User: A tryptophan on a helix, with acidic residues and loops nearby, marks this site on Paenibacillus 5-formyltetrahydrofolate cyclo-ligase. The binder is a nanobody, numbered sequentially.

Target: MKGIRDSLSPETRDRLSRQASDLAVECMKQYRFASMLIYLPFRSELDTWPIIQWAWSSGVQVIVPRSQRGSREMELYDLTPEASLAAGSYGIPEPDPKTAVKYGPGQVPEVIWVPGLAFDAYGGRLGYGGGYFDTLRSRLDGEAQAAGRQPRWIGIGFQEQVIPQVPMEIHDLRLDGLVTDQGWMKFETGTGEPYHGA

Starting binder: DVQLVESGGGLVQPGGSLRLSCAASESIFSITPMAWYRQGPGEQRELVAVILSNGNANYADSVKGRFTISRDNAKNMVYLLMSNLRPEDTAVYYCNRFNMDPWGQGTQVTVSS

A model of the two together, with the target as the first chain:
């Protein structure tokens, strides 16, 4: 699965990243999300910087995760245009923890952009094996109940990462939608819709 | 395509200055953070400076106050002005879009008396 991203040429990844980013921005505008949690891209990942730049220019709050080796939990930080960035574990981009503003307990982003190695058309997602987003889902479910609002969990990836069916276990995170370079779609509980746009 | 071409390296005495340039392909430049990295002999590549598309910049502690990163979005150029150079600044310098593939060839900076 990881080899699918690496098999795309850098030019193709950049073009498809822009297409996916444009569609993610359309999704943000349609739902009028005022805050988002999003990853910072690394190596051959889909480039999310166009989405972040759009969010800053539109007054949308950007929250980014920081993972630590040896823990399944991620710390969350506000990312502003004034932020200092650093190289974290294995060179992974992250907010500089010396100056970054933590995204405090009791707050829930309106949408969470979820990376993965593979996706399907039914809300299935194959992650990177650390359980970071599954653990985040458990934490935020509790906070969402207390806050009285539920975040949307939307996958983002290349269309070539979409497979017929992702093997899923009962506790795995299931997505509410998926954005690729070819379109975006909403999944409904128990009756998810197929792709739009392809 | 995505191309990164570094230039401006050379031999310089301690305390001297150099200005490195990086030409980036237009396809990604204006919306992507850009960074300078360096790799000394037998060392791992390390982050030196980062500049966001809006011009906000930050630096590694080892170069803070001596190096200045800048960008010209109209020309798709990134620069690193290095001043008060020291022998430990000797390295191949790489421009990159914040640790994403691909990488350029780099430009050699040698600080020696």
């Amino acid at each position: 699965m990881k080899g699918i991203r690496d098999s795309l040429s850098p030019e193709t990844r950049d073009r498809l990243s822009r297409q996916a980013s444009d569609l993610a921005v359309e999704c943000m505008k349609q739902y009028r999300f005022a805050s988002m949690l999003i990853y910072l891209p690394f190596r051959s990942e889909l480039d999310t910087w166009p989405i972040i730049q759009w969010a800053w220019s539109s007054g949308v709050q950007v929250i980014v995760p920081r993972s630590q080796r040896g823990s399944r939990e991620m710390e969350l930080y506000d990312l502003t245009p004034e932020a200092s960035l650093a190289a974290g574990s294995y060179g992974i981009p992250e907010p500089d923890p010396k100056t970054a503003v933590k995204y405090g307990p009791g707050q829930v982003p309106e949408v969470i952009w979820v990376p993965g190695l593979a996706f399907d058309a039914y809300g299935g997602r194959l992650g990177y094996g650390g359980g970071y987003f599954d653990t985040l889902r458990s934490r935020l479910d509790g906070e969402a109940q207390a806050a009285g609002r539920q975040p949307r969990w939307i996958g983002i990836g290349f269309q070539e990462q979409v497979i017929p069916q992702v093997p899923m276990e009962i506790h795995d995170l299931r997505l509410d939608g998926l954005v690729t370079d070819q379109g975006w779609m909403k999944f409904e509980t128990g009756t998810g819709e197929p792709y739009h746009g392809a | 395509d995505v191309q990164l071409v570094e230039s401006g390296g050379g031999l310089v005495q301690p305390g001297g200055s150099l200005r490195l340039s990086c030409a980036a392909s237009e396809s990604i430049f204006s919306i992507t953070p850009m960074a300078w990295y360096r790799q000394g002999p037998g060392e791992q590549r390390e982050l030196v400076a980062v500049i966001l598309s809006n011009g906000n910049a930050n630096y590694a502690d080892s170069v803070k106050g001596r190096f200045t990163i800048s960008r010209d979005n109209a020309k798709n150029m990134v620069y690193l002005l290095m001043s008060n150079l020291r022998p430990e600044d000797t390295a191949v310098y790489y421009c990159n879009r914040f640790n994403m593939d691909p990488w350029g060839q780099g430009t050699q900076v040698t600080v020696s008396s």

What kind of evidence is there?

Model: Every structure and binding effect here is computed, and none is measured. Each design makes its substitutions in the template, the best binder so far.

User: Would you keep Ile31Leu with Asn56Leu, or drop it?

Model: Drop it; predicted binding suffers badly, and no reliable pose emerges. Ile31 packs against target Pro50, while Asn56 hydrogen-bonds to the target backbone from Pro81 to Ala83. Leucine's side chain cannot make such bonds, which may contribute.

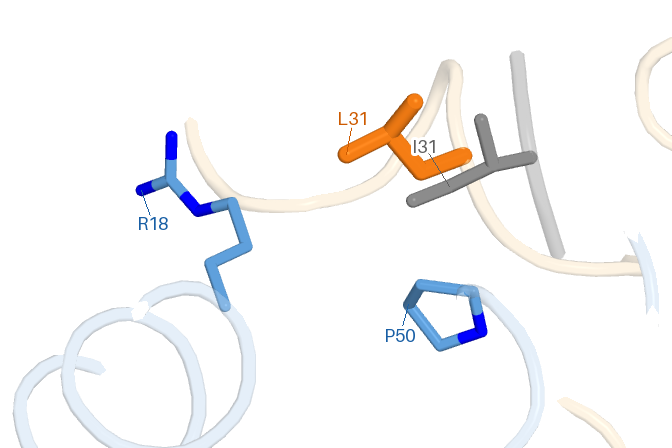
Ile31Leu near target Arg18 and Pro50, with the old side chain gray, the new one orange and target residues blue. Each close-up shows one of several predicted models, with close polar atoms joined by dashes; some don't hold up in repeat predictions, and the text doesn't count them.

User: Suppose Ser27Tyr and Asn99Trp go in. What happens?

Model: Predicted binding decreases. Position 27 makes no lasting contact either way. Trp99 still meets target Phe42 and Arg43, but trades asparagine's hydrogen bond to the Gly91 backbone for packing against Gly91 and Pro93, perhaps a poor exchange.

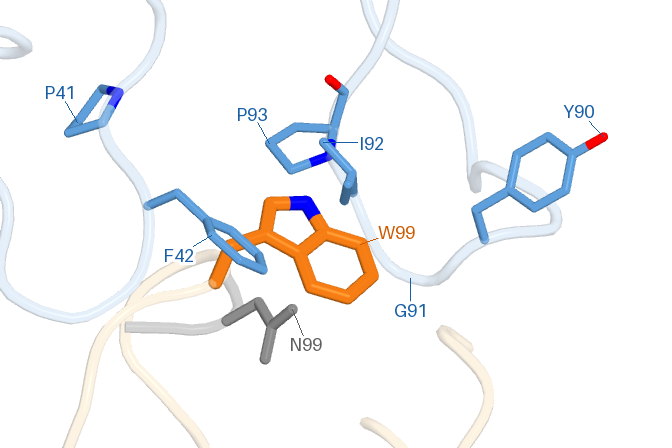
Asn99Trp with target Phe42, Gly91 and Pro93.

User: Does predicted binding survive Thr32Ile and Pro102Asp intact?

Model: No, it weakens sharply in the prediction, leaving no dependable complex. Thr32 only grazes target Asp47, and Pro102 rests on target Pro10. Isoleucine beside a carboxylate, or a charge replacing a nonpolar contact, could be unfavorable.

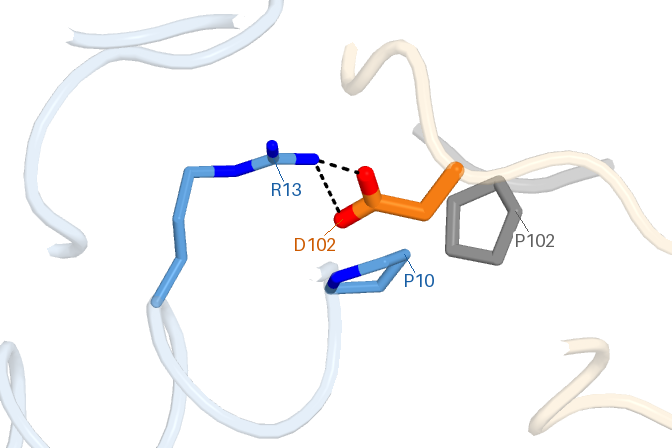
Pro102Asp with target Pro10 and Arg13.

User: Would Asn58Met with Phe98Trp be expected to raise or lower binding?

Model: It is predicted to lower it greatly; the binder's placement becomes uncertain. Methionine cannot reproduce Asn58's hydrogen bond to the target Leu85 backbone, and tryptophan may be too broad where Phe98 fits against target Leu85 and Pro93.

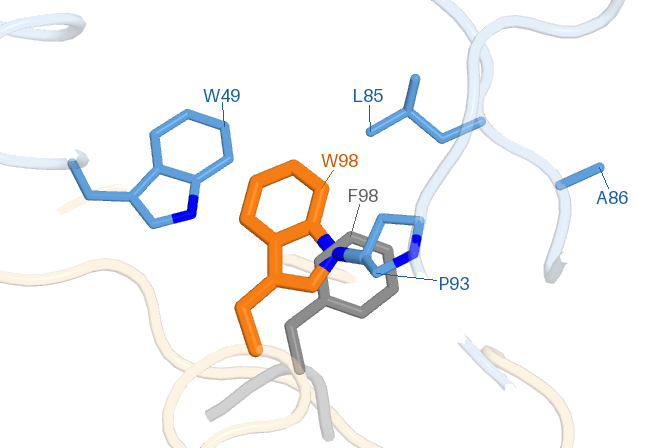
Phe98Trp with target Trp49, Leu85 and Pro93.

User: Is complex formation favored by Ser27Glu and Asn99Asp?

Model: It is predicted to be strongly disfavored, with no trustworthy pose. Ser27 has no regular partner, but Asn99 bonds to the target Gly91 backbone. Aspartate cannot donate that hydrogen bond, and both substitutions add negative charge near a rather acidic site.

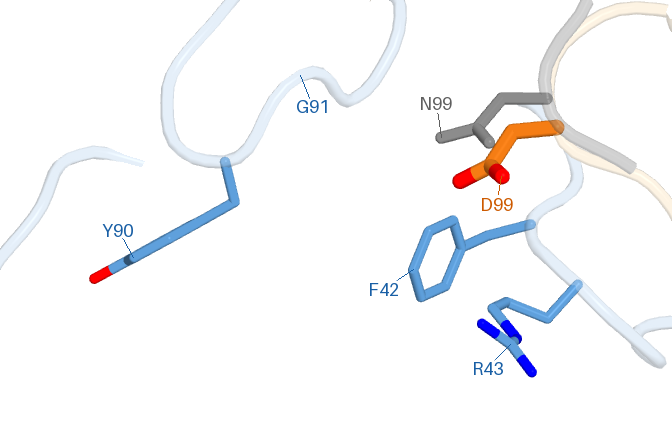
Asn99Asp with target Phe42, Arg43 and Gly91.

User: Keep or drop Pro33Trp with Asn58Lys?

Model: Drop it; modelled binding falls steeply, without a settled pose. Compact Pro33 lies against target Trp49, where a large ring might not fit. Lysine may also overreach Asn58's backbone partner, target Leu85.

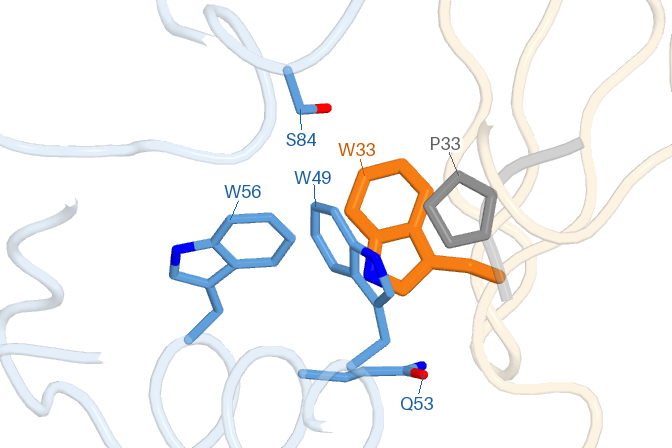
Pro33Trp with target Trp49, Gln53 and Trp56.

User: What happens with Arg97His and Pro102Ile?

Model: Predicted binding decreases greatly, and no clear pose remains. Arg97 forms salt bridges with target Asp14 and Asp47, which the shorter, mostly neutral histidine is unlikely to maintain. Replacing Pro102 against target Pro10 may also count.

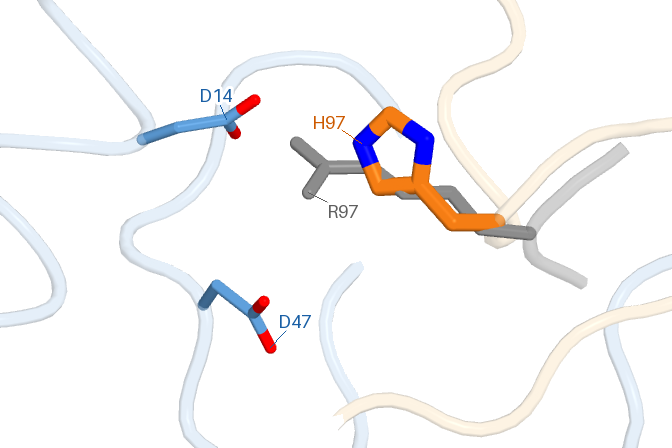
Arg97His with target Asp14 and Asp47.

User: Does modelled binding survive Thr32Tyr and Phe98Tyr?

Model: Yes, and it is predicted to improve, so this becomes the template. Where threonine hardly reaches the target, Tyr32 hydrogen-bonds to Asp47 and packs against it and Trp49. Tyr98 retains the packing on target Leu85 and Pro93, adding hydrogen bonds to the Ala86 and Glu94 backbone. Both pair a ring for packing with a hydroxyl for polar partners, though their contributions cannot be separated.

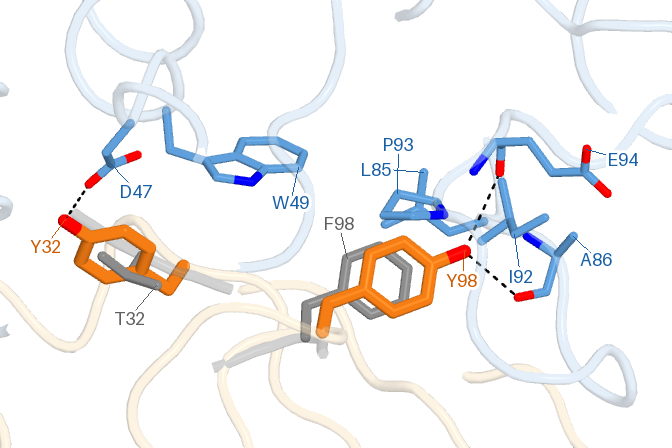
Phe98Tyr and Thr32Tyr with target Asp47, Trp49, Leu85, Ala86, Pro93 and Glu94.

User: Would Met34Ile with Met100Arg be expected to raise or lower binding?

Model: Raise it, the prediction says, and both join the template. Position 34 has no steady contact before or after. Arg100 preserves methionine's packing on target Pro41 and Asp47, adds Phe42, and hydrogen-bonds to the Arg43 and Glu45 backbone. Arginine's several donors plausibly suit this loop's carbonyls, although Ile34 could help indirectly.

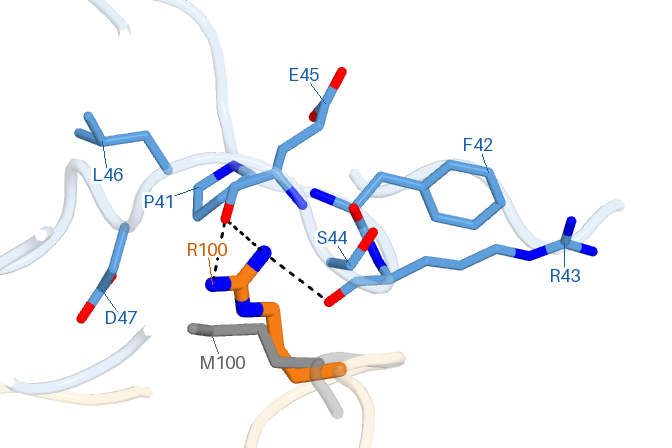
Met100Arg with the target loop from Pro41 to Asp47.

User: Do Asn58Tyr and Tyr98Val favor the complex?

Model: They are expected to disfavor it heavily, with no credible pose. Asn58 now bonds to target Asp96 as well as Leu85, an arrangement tyrosine may be too large for. Valine lacks both Tyr98's ring and its hydroxyl.

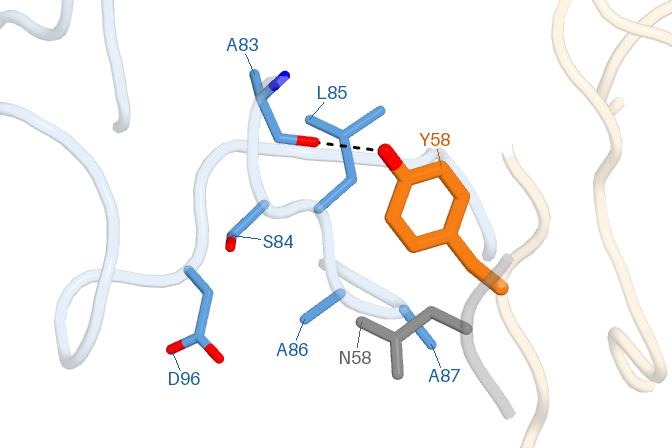
Asn58Tyr with target Leu85, Ala87 and Asp96.

User: Would you keep Arg97Tyr with Pro102Arg?

Model: Drop it; predicted binding suffers severely, and the pose is unresolved. Tyrosine cannot form Arg97's salt bridge with target Asp14. An arginine at 102, replacing the proline against target Pro10, evidently does not compensate.

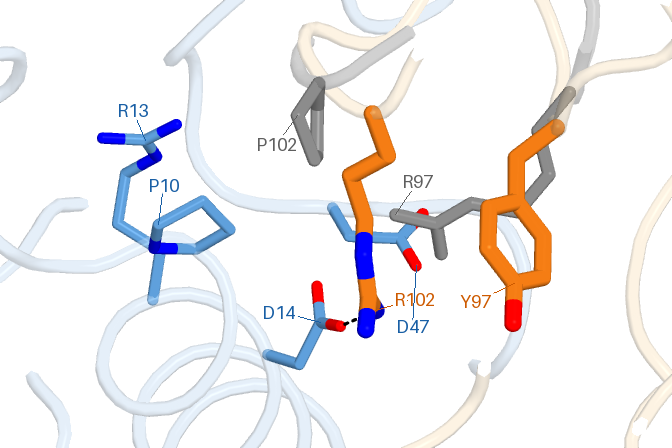
Pro102Arg and Arg97Tyr with target Pro10, Arg13, Asp14 and Asp47.

User: Suppose Leu52Phe and Tyr98Asn go in. What follows?

Model: Computed binding drops sharply, with no convincing complex. Leu52 sits against target Trp49, Trp56 and Leu85, where phenylalanine may crowd. Asparagine at 98 probably cannot both cover target Leu85 and Pro93 and reach tyrosine's backbone partners.

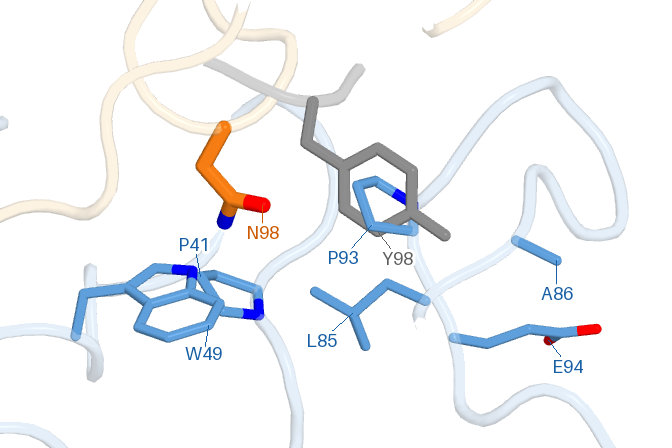
Tyr98Asn with target Leu85, Ala86, Pro93 and Glu94.

User: Does computed binding survive Leu52Pro and Asn54Gln?

Model: Yes, and the prediction improves, making this the template. Pro52 gives up both target tryptophans but keeps Leu85. Gln54 exchanges bonds to the target Pro81 and Ala83 backbone for one to Gln53, and packs on Pro81. Binder Gly55 and Asn56 now bond through their backbones to target Pro81 and Ser84, so a better-seated CDR2 loop may explain the gain.

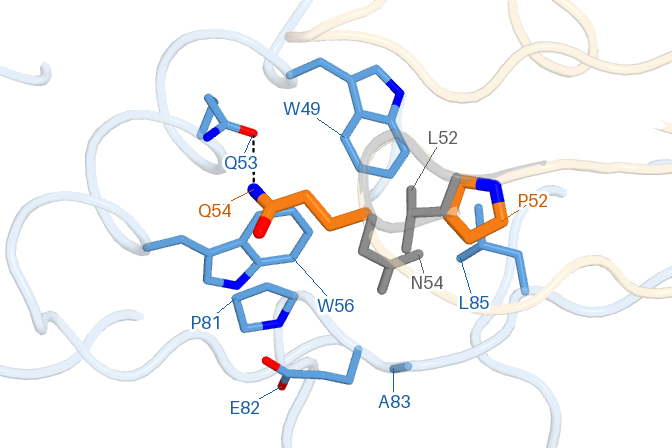
Asn54Gln and Leu52Pro with target Trp49, Gln53, Trp56, Pro81 and Leu85.

User: Would Asn56Ser with Pro102Tyr be expected to raise or lower binding?

Model: Lower it, according to the prediction. Ser56 keeps the bond to target Ser84, and Tyr102 still meets target Pro10. Binder Arg100 and Asp101 lose backbone bonds to target Phe42 and Arg43, but other contacts appear, so the cause is unclear.

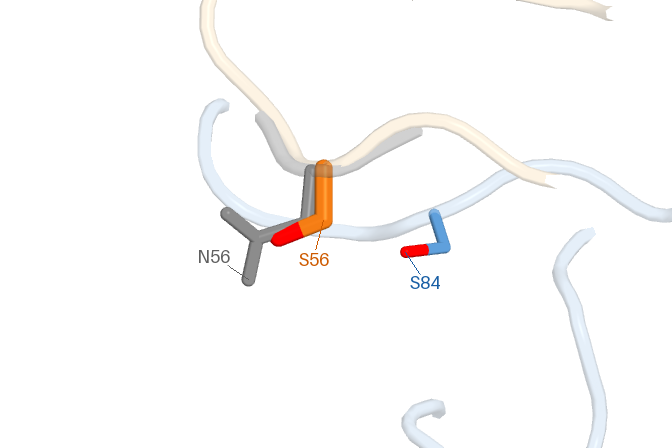
Asn56Ser with target Ser84.

User: Is the complex favored by Tyr98Asp and Asp101His?

Model: It is strongly disfavored in the prediction. Asp98 touches only target Pro93, losing Leu85 and both hydrogen bonds, and CDR2 loses contacts too. His101 keeps target Arg43, adds a bond to Arg13 and removes a like charge near Asp6. That suggests position 98 bears most of the cost.

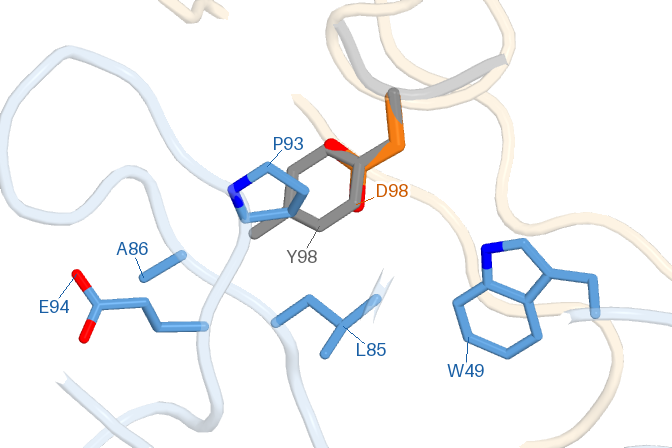
Tyr98Asp with target Leu85, Ala86, Pro93 and Glu94.

User: Keep or drop Asn99Thr with Pro102Leu?

Model: Either way; predicted binding hardly shifts, and the template stays. Thr99 bonds to the target Pro41 backbone instead of Gly91, so a small donor seems adequate. Leu102 still meets target Pro10. The backbone bonds lost in the Tyr102 design go here too, perhaps offset by new salt bridges from Arg100 and Asp101 to target Asp47 and Arg13.

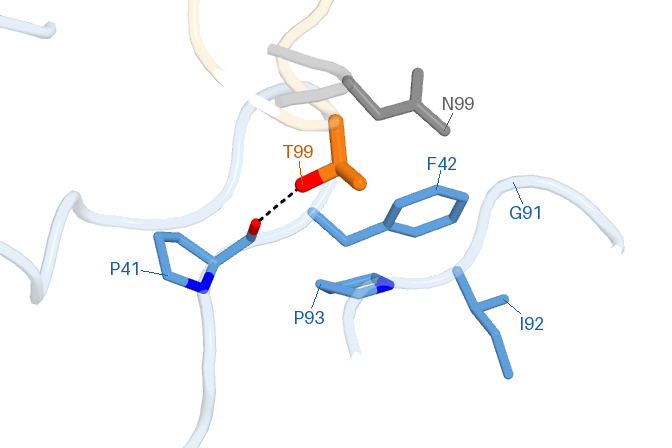
Asn99Thr with target Pro41, Gly91 and Pro93.

User: What happens with Asn56Thr and Ala57His?

Model: Predicted binding stays put, as does the template. Position 56 bonds to target Ser84 through its own backbone, which threonine preserves. Ala57 has no stable contact, and histidine merely brushes that serine.

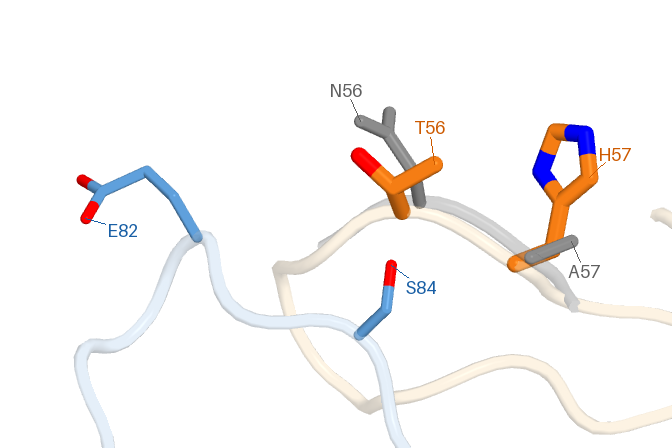
Asn56Thr and Ala57His with target Glu82 and Ser84.

User: Does predicted binding survive Pro33Leu and Tyr59Lys intact?

Model: No, modelled binding weakens greatly, with no reliable placement. Pro33 nestles against target Trp49 and Leu85, while Tyr59 only skims target Ala87. Leucine may disturb that fit, though lysine's share is unknown.

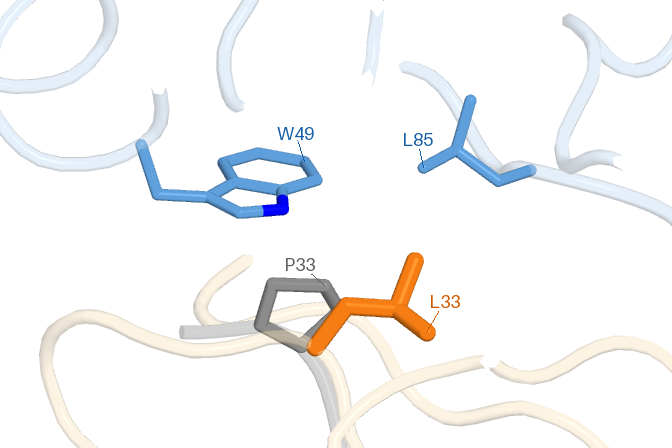
Pro33Leu with target Trp49 and Leu85.

User: Which design is best overall?

Model: The one carrying Thr32Tyr, Met34Ile, Leu52Pro, Asn54Gln, Phe98Tyr and Met100Arg. It is predicted to bind far better than the start, with a confidently modelled interface.

Final binder: DVQLVESGGGLVQPGGSLRLSCAASESIFSIYPIAWYRQGPGEQRELVAVIPSQGNANYADSVKGRFTISRDNAKNMVYLLMSNLRPEDTAVYYCNRYNRDPWGQGTQVTVSS

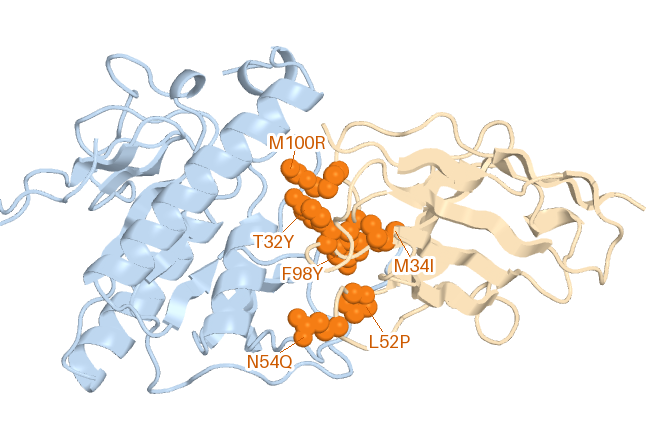
The final complex, with the target pale blue, the binder pale orange and side chains that differ from the start as orange spheres.

User: What does this target want from a binder?

Model: The predictions favor nonpolar packing around target Trp49, Leu85 and Pro93, surrounded by hydrogen bonds, many to loop backbone. On the binder, that means tyrosines at 32 and 98, compact prolines at 33 and 52, and glutamine at 54 reaching target Gln53. Arg97 pairs with target Asp14, while Arg100 bonds along the Phe42 to Glu45 backbone. Asparagine suits 58, and a small neutral donor suits 99. Positions 56, 57 and 102 tolerate some change.

Because the substitutions come in pairs, individual blame is tentative. Still, the predictions argue against larger residues at 33 and 58, removing the charge at 97, shrinking Tyr98, and tryptophan or aspartate at either 98 or 99.